The starting design was a 71-residue minibinder that laid two helices against its target, an Hcp1 family type VI secretion system effector from Betaproteobacteria.

Target sequence: MSLSDMFLKIEGTKQGPIKGDSTVAGHLDEIEVIGWNWGMDVSAASFGGGSARTTMKEMVVRKRVDRSSTGLMSALRNNEPLKAVTLSVRKAGGTAAVDYLKIKMEKARLMSHRIASVGDELPEIHEELHIAFFKVCVEYQVQTAAGGSGGASTFETEITPG

Starting binder sequence: GYNAKELEELIELFKWFLIYNKNLARKHARLARAGDKEGAAKARHFRGMAARERVSIRDLKRELREVRAAQ

Backbone model:
């Protein structure tokens, strides 16, 4: 069994694919993800103003150091837009693992790259990425009792910064 | 190199990030005035990012003029 069931695929506008170390079938050369969080909020409109405003938080991803690390540092240093950033989460089922959640982010930028050793006895090197984006598509694959796909449920939005 | 359409799309994307960074800089400046100890540093960070966006937009607009002049 793979040590990771979560993957990040990054396509830079200048570098092209920013490859990680995954050898998992269907996710070859992607970045293995050890944790992530994301969300959206609805904030009140200004007093006397219009509709409530939806805001998208930045995607936060934790990963181990891998070959993508220097390309990500370069993308940050050079302010390179990311054409697409796709987070995939899979679940073991039937005879093959199935991606049950995908979050595709477009019109994106790497905003922060942090690197640190983690742990006292057997330290690992972890990185934390903060990714801003204006367009998102979330796809959830409905699971059948047999562990296969029962169709997809999707949400898409594009939210301007102003 | 980029064609004219690609340059136009990049310029618009950098303009969106310019607005994004300016809004965050103002937000964190307000939080700093209200006592947030990290607000001033965050405001400086987003102002710096905004300055980088302005430079990129200028350079992309110059490149776009050159591409159009060559057509």
């Amino acid at each position: 069994m793979s040590l990771s069931d979560m993957f990040l695929k990054i396509e830079g506008t200048k570098q092209g694919p920013i490859k990680g170390d995954s050898t998992v079938a269907g996710h070859l050369d992607e970045i293995e993800v050890i944790g992530w969080n994301w969300g959206m909020d609805v904030s009140a409109a200004s007093f006397g103003g219009g509709s409530a405003r939806t805001t998208m938080k930045e995607m936060v991803v934790r990963k181990r150091v891998d070959r993508s690390s220097t390309g990500l540092m370069s993308a940050l240093r050079n302010n390179e837009p990311l054409k697409a950033v796709t987070l995939s989460v899979r679940k073991a089922g039937g005879t093959a693992a199935v991606d049950y959640l995908k979050i595709k982010m477009e019109k994106a930028r790497l905003m922060s790259h942090r690197i640190a050793s983690v742990g006292d006895e057997l330290p690992e090197i972890h990185e934390e990425l903060h990714i801003a984006f204006f367009k998102v598509c979330v796809e959830y694959q409905v699971q059948t009792a047999a562990g296969g796909s029962g169709g997809a449920s999707t949400f898409e939005t594009e939210i301007t910064p102003g | 190199g980029y064609n004219a359409k690609e340059l136009e799309e990049l310029i618009e994307l950098f303009k969106w990030f310019l607005i994004y960074n300016k809004n965050l800089a103002r937000k964190h400046a307000r939080l700093a005035r209200a006592g947030d100890k990290e607000g001033a540093a965050k405001a400086r960070h987003f102002r710096g990012m905004a300055a980088r966006e302005r430079v990129s937009i200028r350079d992309l607009k110059r490149e776009l003029r050159e591409v159009r002049a060559a057509q």

Helix 1 supplied most of the nonpolar contact. Its L13, F14, W16 and F17 covered a target surface that included P81, K107, A132, F134 and P161, while its Y20 hydrogen-bonded to the target's E58. Helix 2 made a more polar connection: R52 bonded to the target backbone at L76 and R77, and E53 engaged the target's N79 and R109.

Every structure and outcome here was computed, and none has been tested in the lab. Each design was made from, and compared with, the best one so far, called the incumbent.

## Design 1: R52Y

Predicted binding was weaker with R52Y. The helix 2 arginine had hydrogen-bonded to the target backbone at L76 and R77, whereas tyrosine only rested against the target's N79. Arginine's long, flexible side chain probably reaches those backbone groups in a way that a rigid ring cannot.

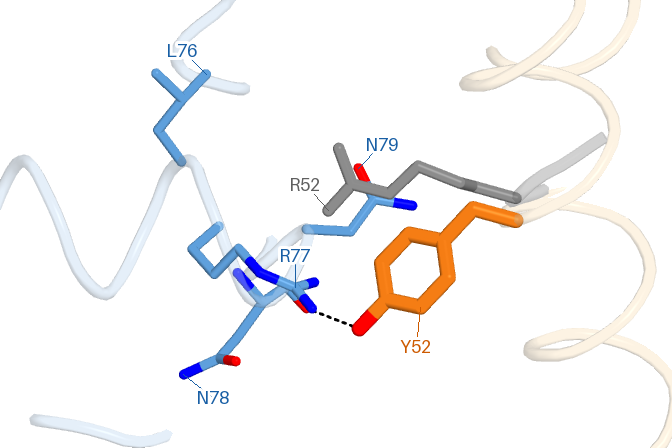
R52Y, with the old side chain in gray, the new one in orange and target residues L76, R77, N78 and N79 in blue. Here and below, any dashes link polar atoms that lie close in one sampled model; some don't hold up in repeat predictions, and the text doesn't count them.

## Design 2: E53F

The calculation strongly disfavored E53F. Glutamate had made a hydrogen bond to the target's N79 and a salt bridge with its R109, and with phenylalanine there was no longer a reliable pose. A bulky, uncharged ring can supply neither interaction, which likely explains the result.

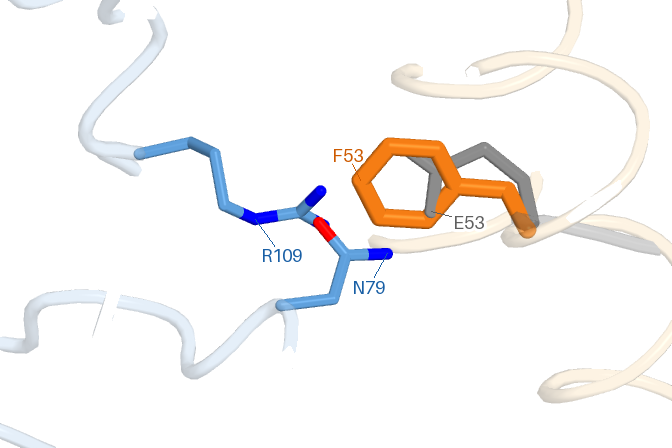
E53F laid onto the earlier design's pose, beside target residues N79 and R109.

## Design 3: F46Y

F46Y was predicted to stabilize the complex, and this design became the incumbent. On helix 2, phenylalanine had only grazed the target's M111. Tyrosine settled against that methionine and hydrogen-bonded to the target's E58, suggesting that the added hydroxyl gave a loosely placed ring a polar anchor.

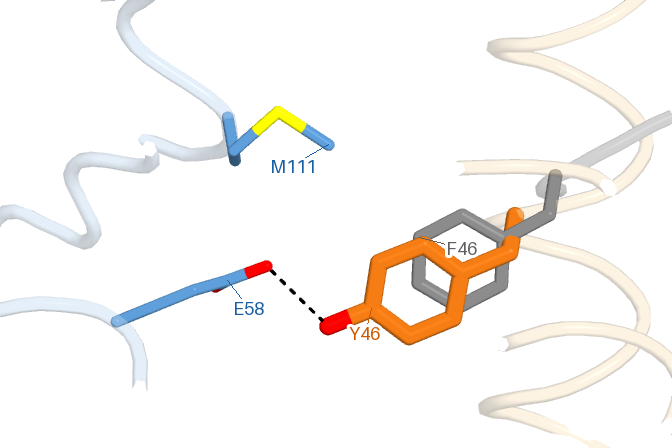
F46Y with target residues E58 and M111.

## Design 4: F17Y

F17Y left predicted binding about the same and was not kept. The helix 1 ring still lay against the target's R109, A132 and F134, and it added hydrogen bonds to the backbone of K107, R109 and A132. Packing on K107 and A108 disappeared, however, as did binder L13's contact with target P81. Those losses, or the cost of taking a hydroxyl out of water, may have offset the new bonds.

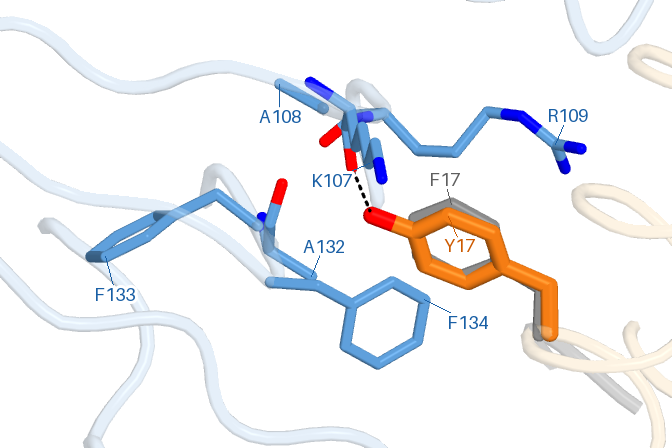
F17Y among target residues K107, A108, R109, A132 and F134.

## Design 5: H45M

The calculation was indifferent to H45M, so histidine stayed. It had just brushed the target's M111 from helix 2, and methionine found no lasting partner. The binder's Y46 also lost its contacts with target E58 and M111, and R52 its bond to target L76. The contacts do not explain why these losses cost so little.

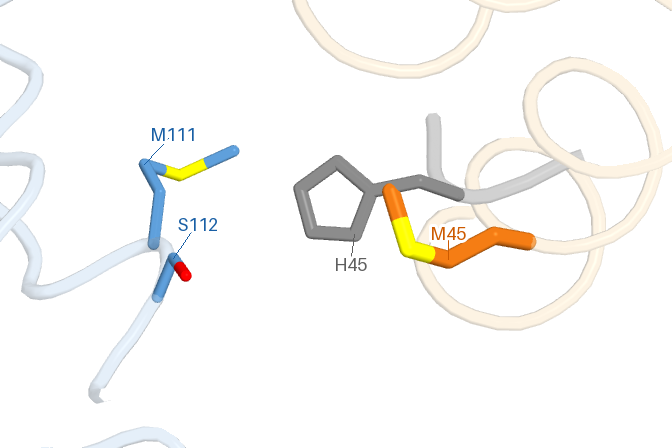
H45M near target residues M111 and S112.

## Design 6: L13I

L13I was expected to hurt binding. Leucine had reached from helix 1 to the target's P81, K107 and F134, but isoleucine retained only K107, while the binder's L10 picked up P81. The side chains are the same size, so shape was the likely issue: isoleucine branches closer to the backbone.

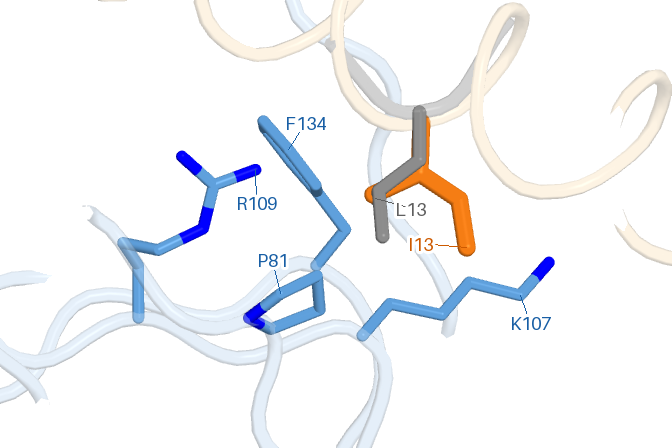
L13I with target residues P81, K107, R109 and F134.

## Design 7: Y20I

With Y20I, predicted binding was much weaker. The helix 1 tyrosine's hydrogen bond to target E58 and its contact with A132 vanished, and isoleucine lay against F134, I159, T160 and P161. Contacts also shifted at the binder's L13, W16, F17 and R52. Losing the polar link to E58 may have let the interface settle into a poorer arrangement.

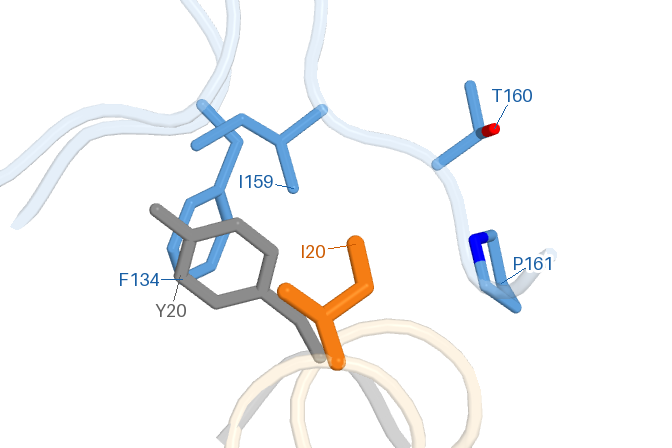
Y20I, with the old binder laid onto the new pose, beside target residues F134, I159, T160 and P161.

## Design 8: E53D

The calculation favored E53D, which joined F46Y in the incumbent. Aspartate kept glutamate's hydrogen bond to the target's N79 and salt bridge with R109, so the contacts alone do not explain the gain. One possibility is that the shorter side chain gave up less freedom of movement to hold the same partners.

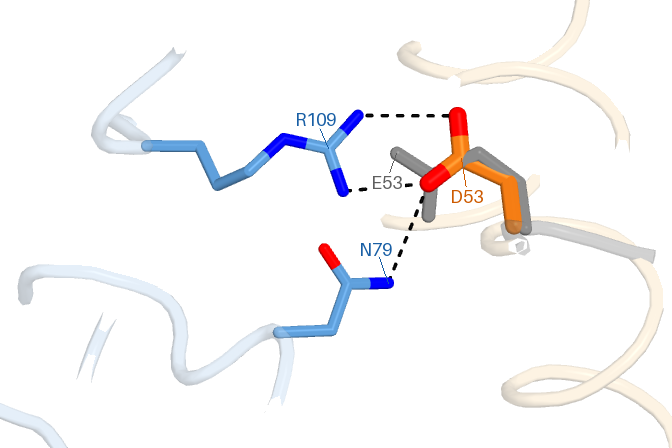
E53D facing target residues N79 and R109.

## Design 9: W16M

W16M was expected neither to help nor to hurt, and the incumbent stood. Tryptophan on helix 1 had spread across the target's F134, E158, T160 and P161, while methionine touched only F134 and P161. The extra reach of the large ring apparently added little.

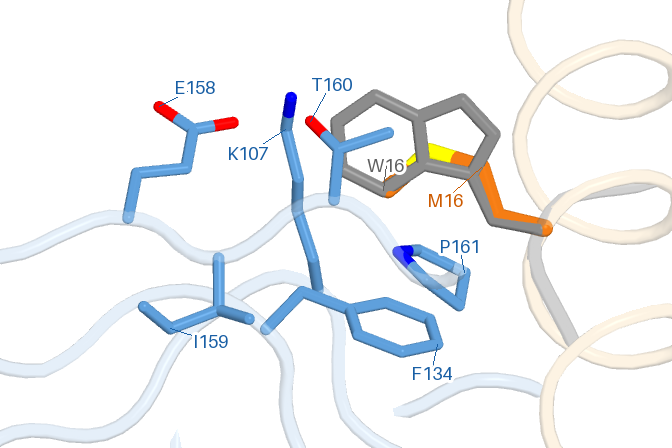
W16M with target residues F134, E158, T160 and P161.

## Design 10: N21Q+D53E

Together, N21Q+D53E were predicted to destabilize the complex. Position 21 on helix 1 only skimmed the target's R109 and M111 with either side chain, and glutamate at 53 still engaged N79 and R109. Elsewhere, binder Y20 gained contact with target M111, but binder F14 and S56 lost target N79, and binder M49 lost target R109. The result fit the earlier preference for aspartate, though N21Q may have contributed.

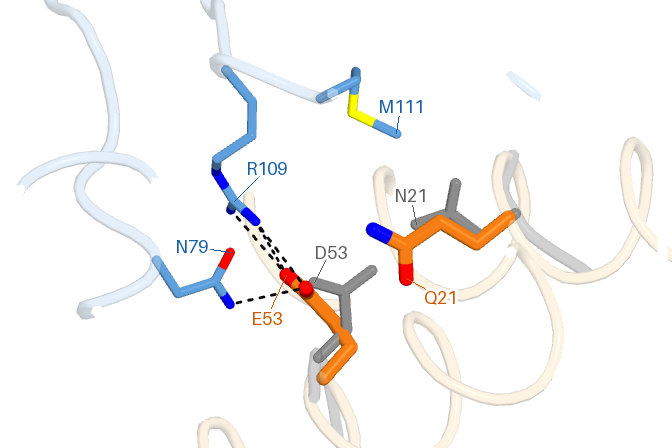
N21Q+D53E with target residues N79, R109 and M111.

## Design 11: D53Q

D53Q made predicted binding far weaker. Glutamine preserved the hydrogen bond to the target's N79 but could not form the salt bridge with R109, and the binder's F14, M49 and R52 also lost packing in that area. Since the similarly sized glutamate had been workable here, the missing negative charge was the likeliest cause.

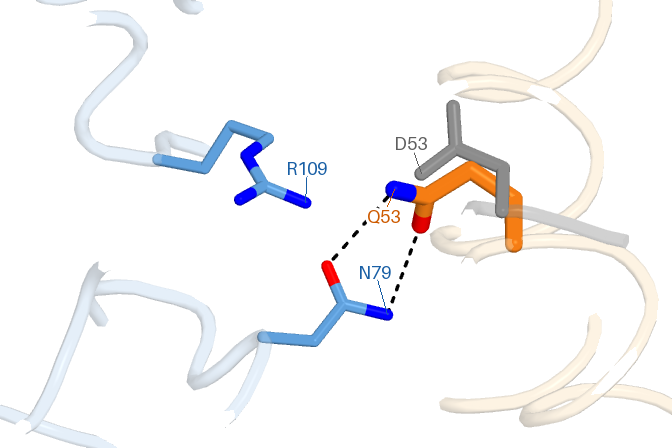
D53Q beside target residues N79 and R109.

## Design 12: R44E

R44E made no appreciable difference to the calculation and was not carried forward. Neither side chain at this helix 2 position held a steady contact with the target, which probably explains why even a charge reversal was tolerated.

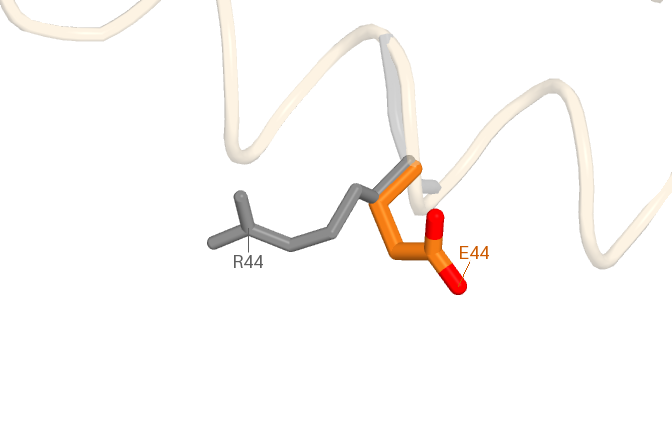
R44E, with no target residue close enough to be drawn.

## Design 13: W16H

Predicted binding held steady with W16H, leaving the incumbent in place. Histidine kept the target's F134, T160 and P161 and gave up E158, while the binder's Y20 gained contact with P161. A smaller, more polar ring seemed sufficient for this surface.

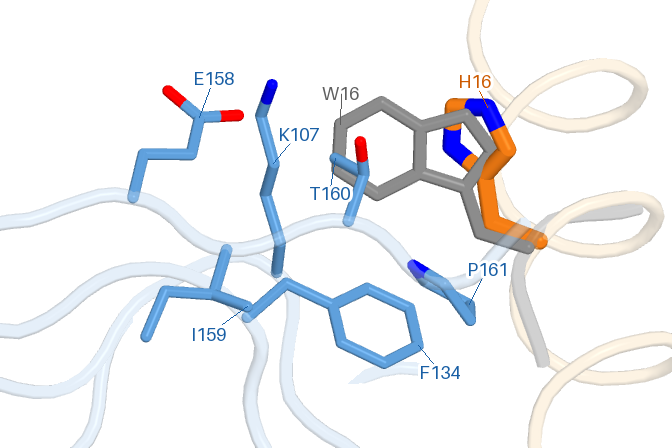
W16H near target residues F134, E158, T160 and P161.

## Design 14: F17E

F17E was expected to hurt binding severely. Phenylalanine had nestled among the target's K107, A108, R109, A132 and F134, and the glutamate variant could not be placed with confidence. Nearby lysine and arginine might seem to invite an acid, but their side chains also have long nonpolar stretches, and this site appeared to need a ring to cover it.

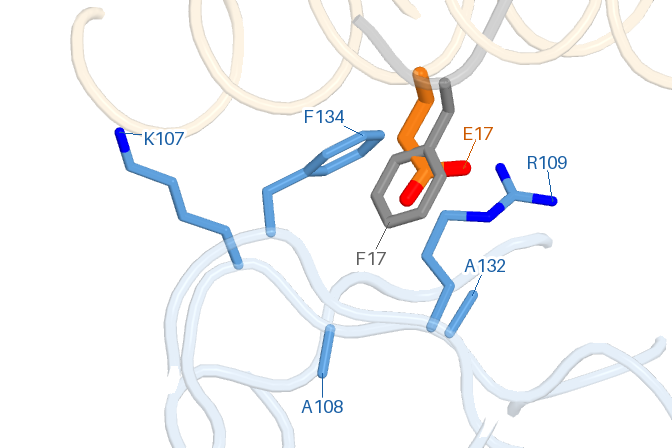
F17E with target residues K107, A108, R109, A132 and F134.

## Design 15: W16L

The calculation rated W16L about level with the incumbent, so tryptophan remained. Like histidine, leucine touched the target's F134, T160 and P161 without E158, and binder Y20 gained P161. Position 16 evidently did not require an aromatic side chain.

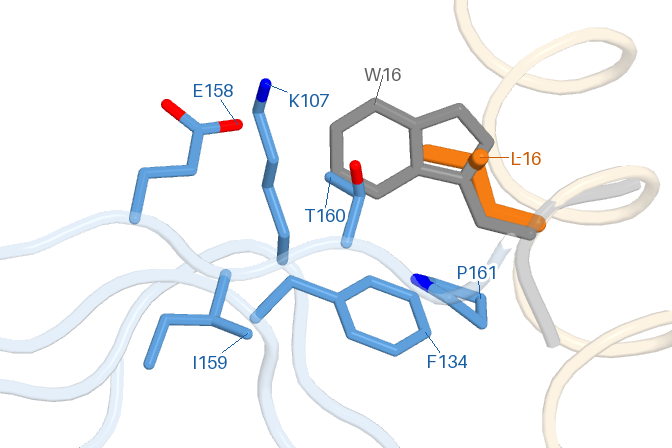
W16L alongside target residues F134, E158, T160 and P161.

## Design 16: Y20M+R52E

Y20M+R52E was predicted to destabilize the complex greatly. Methionine lay against the target's M111, A132 and F134 but lacked tyrosine's bond to E58. Glutamate at 52 lost the bonds to the target backbone at L76 and R77 and scarcely reached N79. Each mutation removed polar contacts, and their shares of the damage could not be separated.

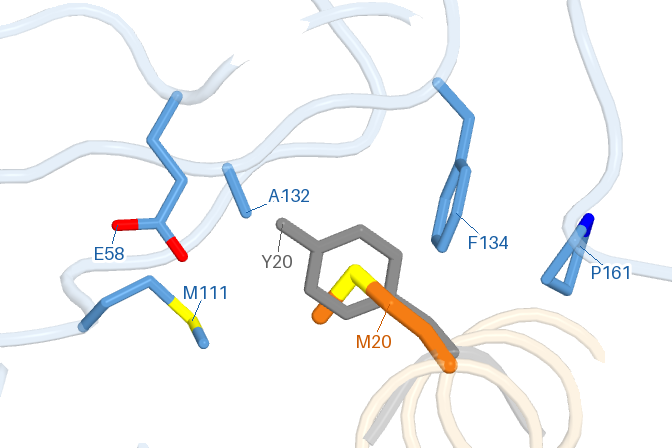
Y20M with target residues E58, M111, A132, F134 and P161.

## Design 17: Y20R+N23S

Predicted binding was essentially unchanged by Y20R+N23S, and neither mutation was kept. Arginine replaced the hydrogen bond to target E58 with a salt bridge and still touched F134. Serine, also on helix 1, lost asparagine's by now faint contact with target P161.

Elsewhere, binder Y2 and L10 gained contacts with target T13 and P81 respectively, while binder M49 lost target R109 and binder R52 came close to that residue's like charge. Amid these changes, keeping a partner for E58 may be why arginine was tolerated.

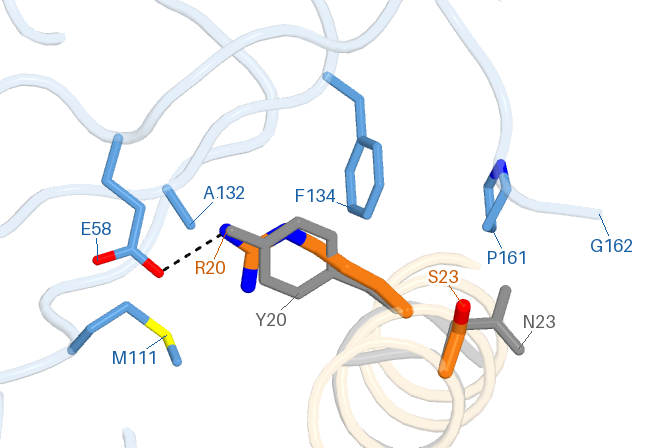
Y20R+N23S with target residues including E58, F134 and P161.

## Design 18: F14H+M49H

F14H+M49H was expected to help binding, and both mutations entered the incumbent. On helix 1, H14 lay against the target's N79 and P81 as phenylalanine had. On helix 2, H49 gave up methionine's contact with target R109, stayed against M111 and added a hydrogen bond to its backbone. Binder L10 also gained contact with target T13. The backbone bond is a plausible source of the gain, but neither mutation was tried alone.

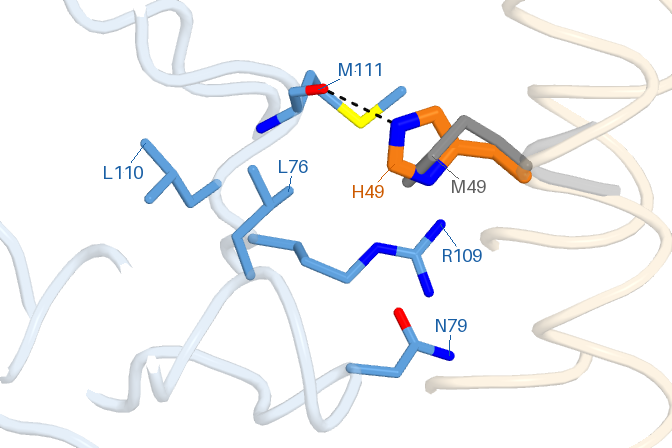
M49H with target residues including R109, L110 and M111.

## Design 19: F17Q

F17Q was heavily disfavored by the calculation. The ring that had covered the target's K107, A108, R109, A132 and F134 was gone, and no dependable pose emerged. Because glutamine is neutral, this suggested that F17E had suffered from more than its charge: both variants lacked a broad aromatic face.

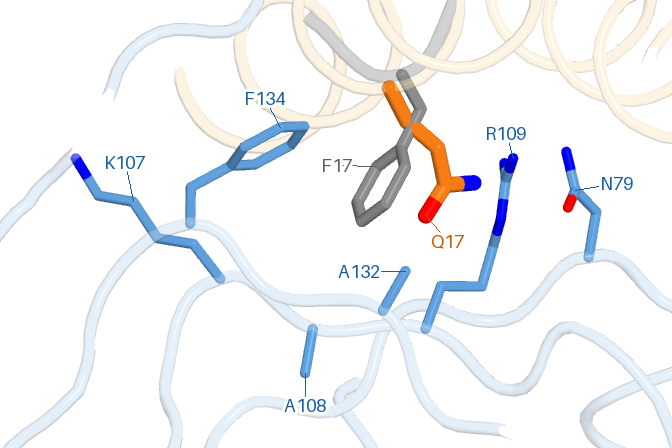
F17Q laid onto the earlier design's pose, with target residues including K107, R109, A132 and F134.

## What the predictions favor

The best design overall was design 18, carrying F14H+F46Y+M49H+E53D. Its predicted binding was far stronger than that of the start, and its interface was modelled with confidence.

Final binder sequence: GYNAKELEELIELHKWFLIYNKNLARKHARLARAGDKEGAAKARHYRGHAARDRVSIRDLKRELREVRAAQ

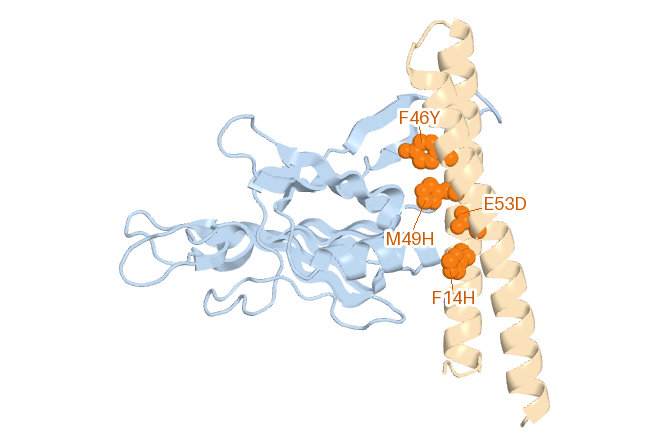
The whole final complex, with the target in pale blue, the binder in pale orange and the side chains that differ from the start as orange spheres.

On binder helix 1, the predictions favor an aromatic ring at 17, either phenylalanine or tyrosine, over the target patch around R109, A132 and F134. They prefer leucine to isoleucine at 13. Position 20 appears to need a polar partner for the target's E58, which tyrosine supplied, as did arginine in a paired mutation. Position 16 is more forgiving, accepting tryptophan, methionine, histidine or leucine.

On helix 2, they favor an acid at 53, preferably aspartate, facing the target's N79 and R109, and arginine at 52 to reach the target backbone at L76 and R77. Tyrosine at 46 suits the target's E58 and M111. Histidine at 49 can bond to the M111 backbone, though it was favored only in company with histidine at 14.

The changes to avoid, by these predictions, are replacing the ring at 17 with a flexible polar side chain, removing the negative charge at 53, and giving up the polar links from 20 or 52 for packing alone.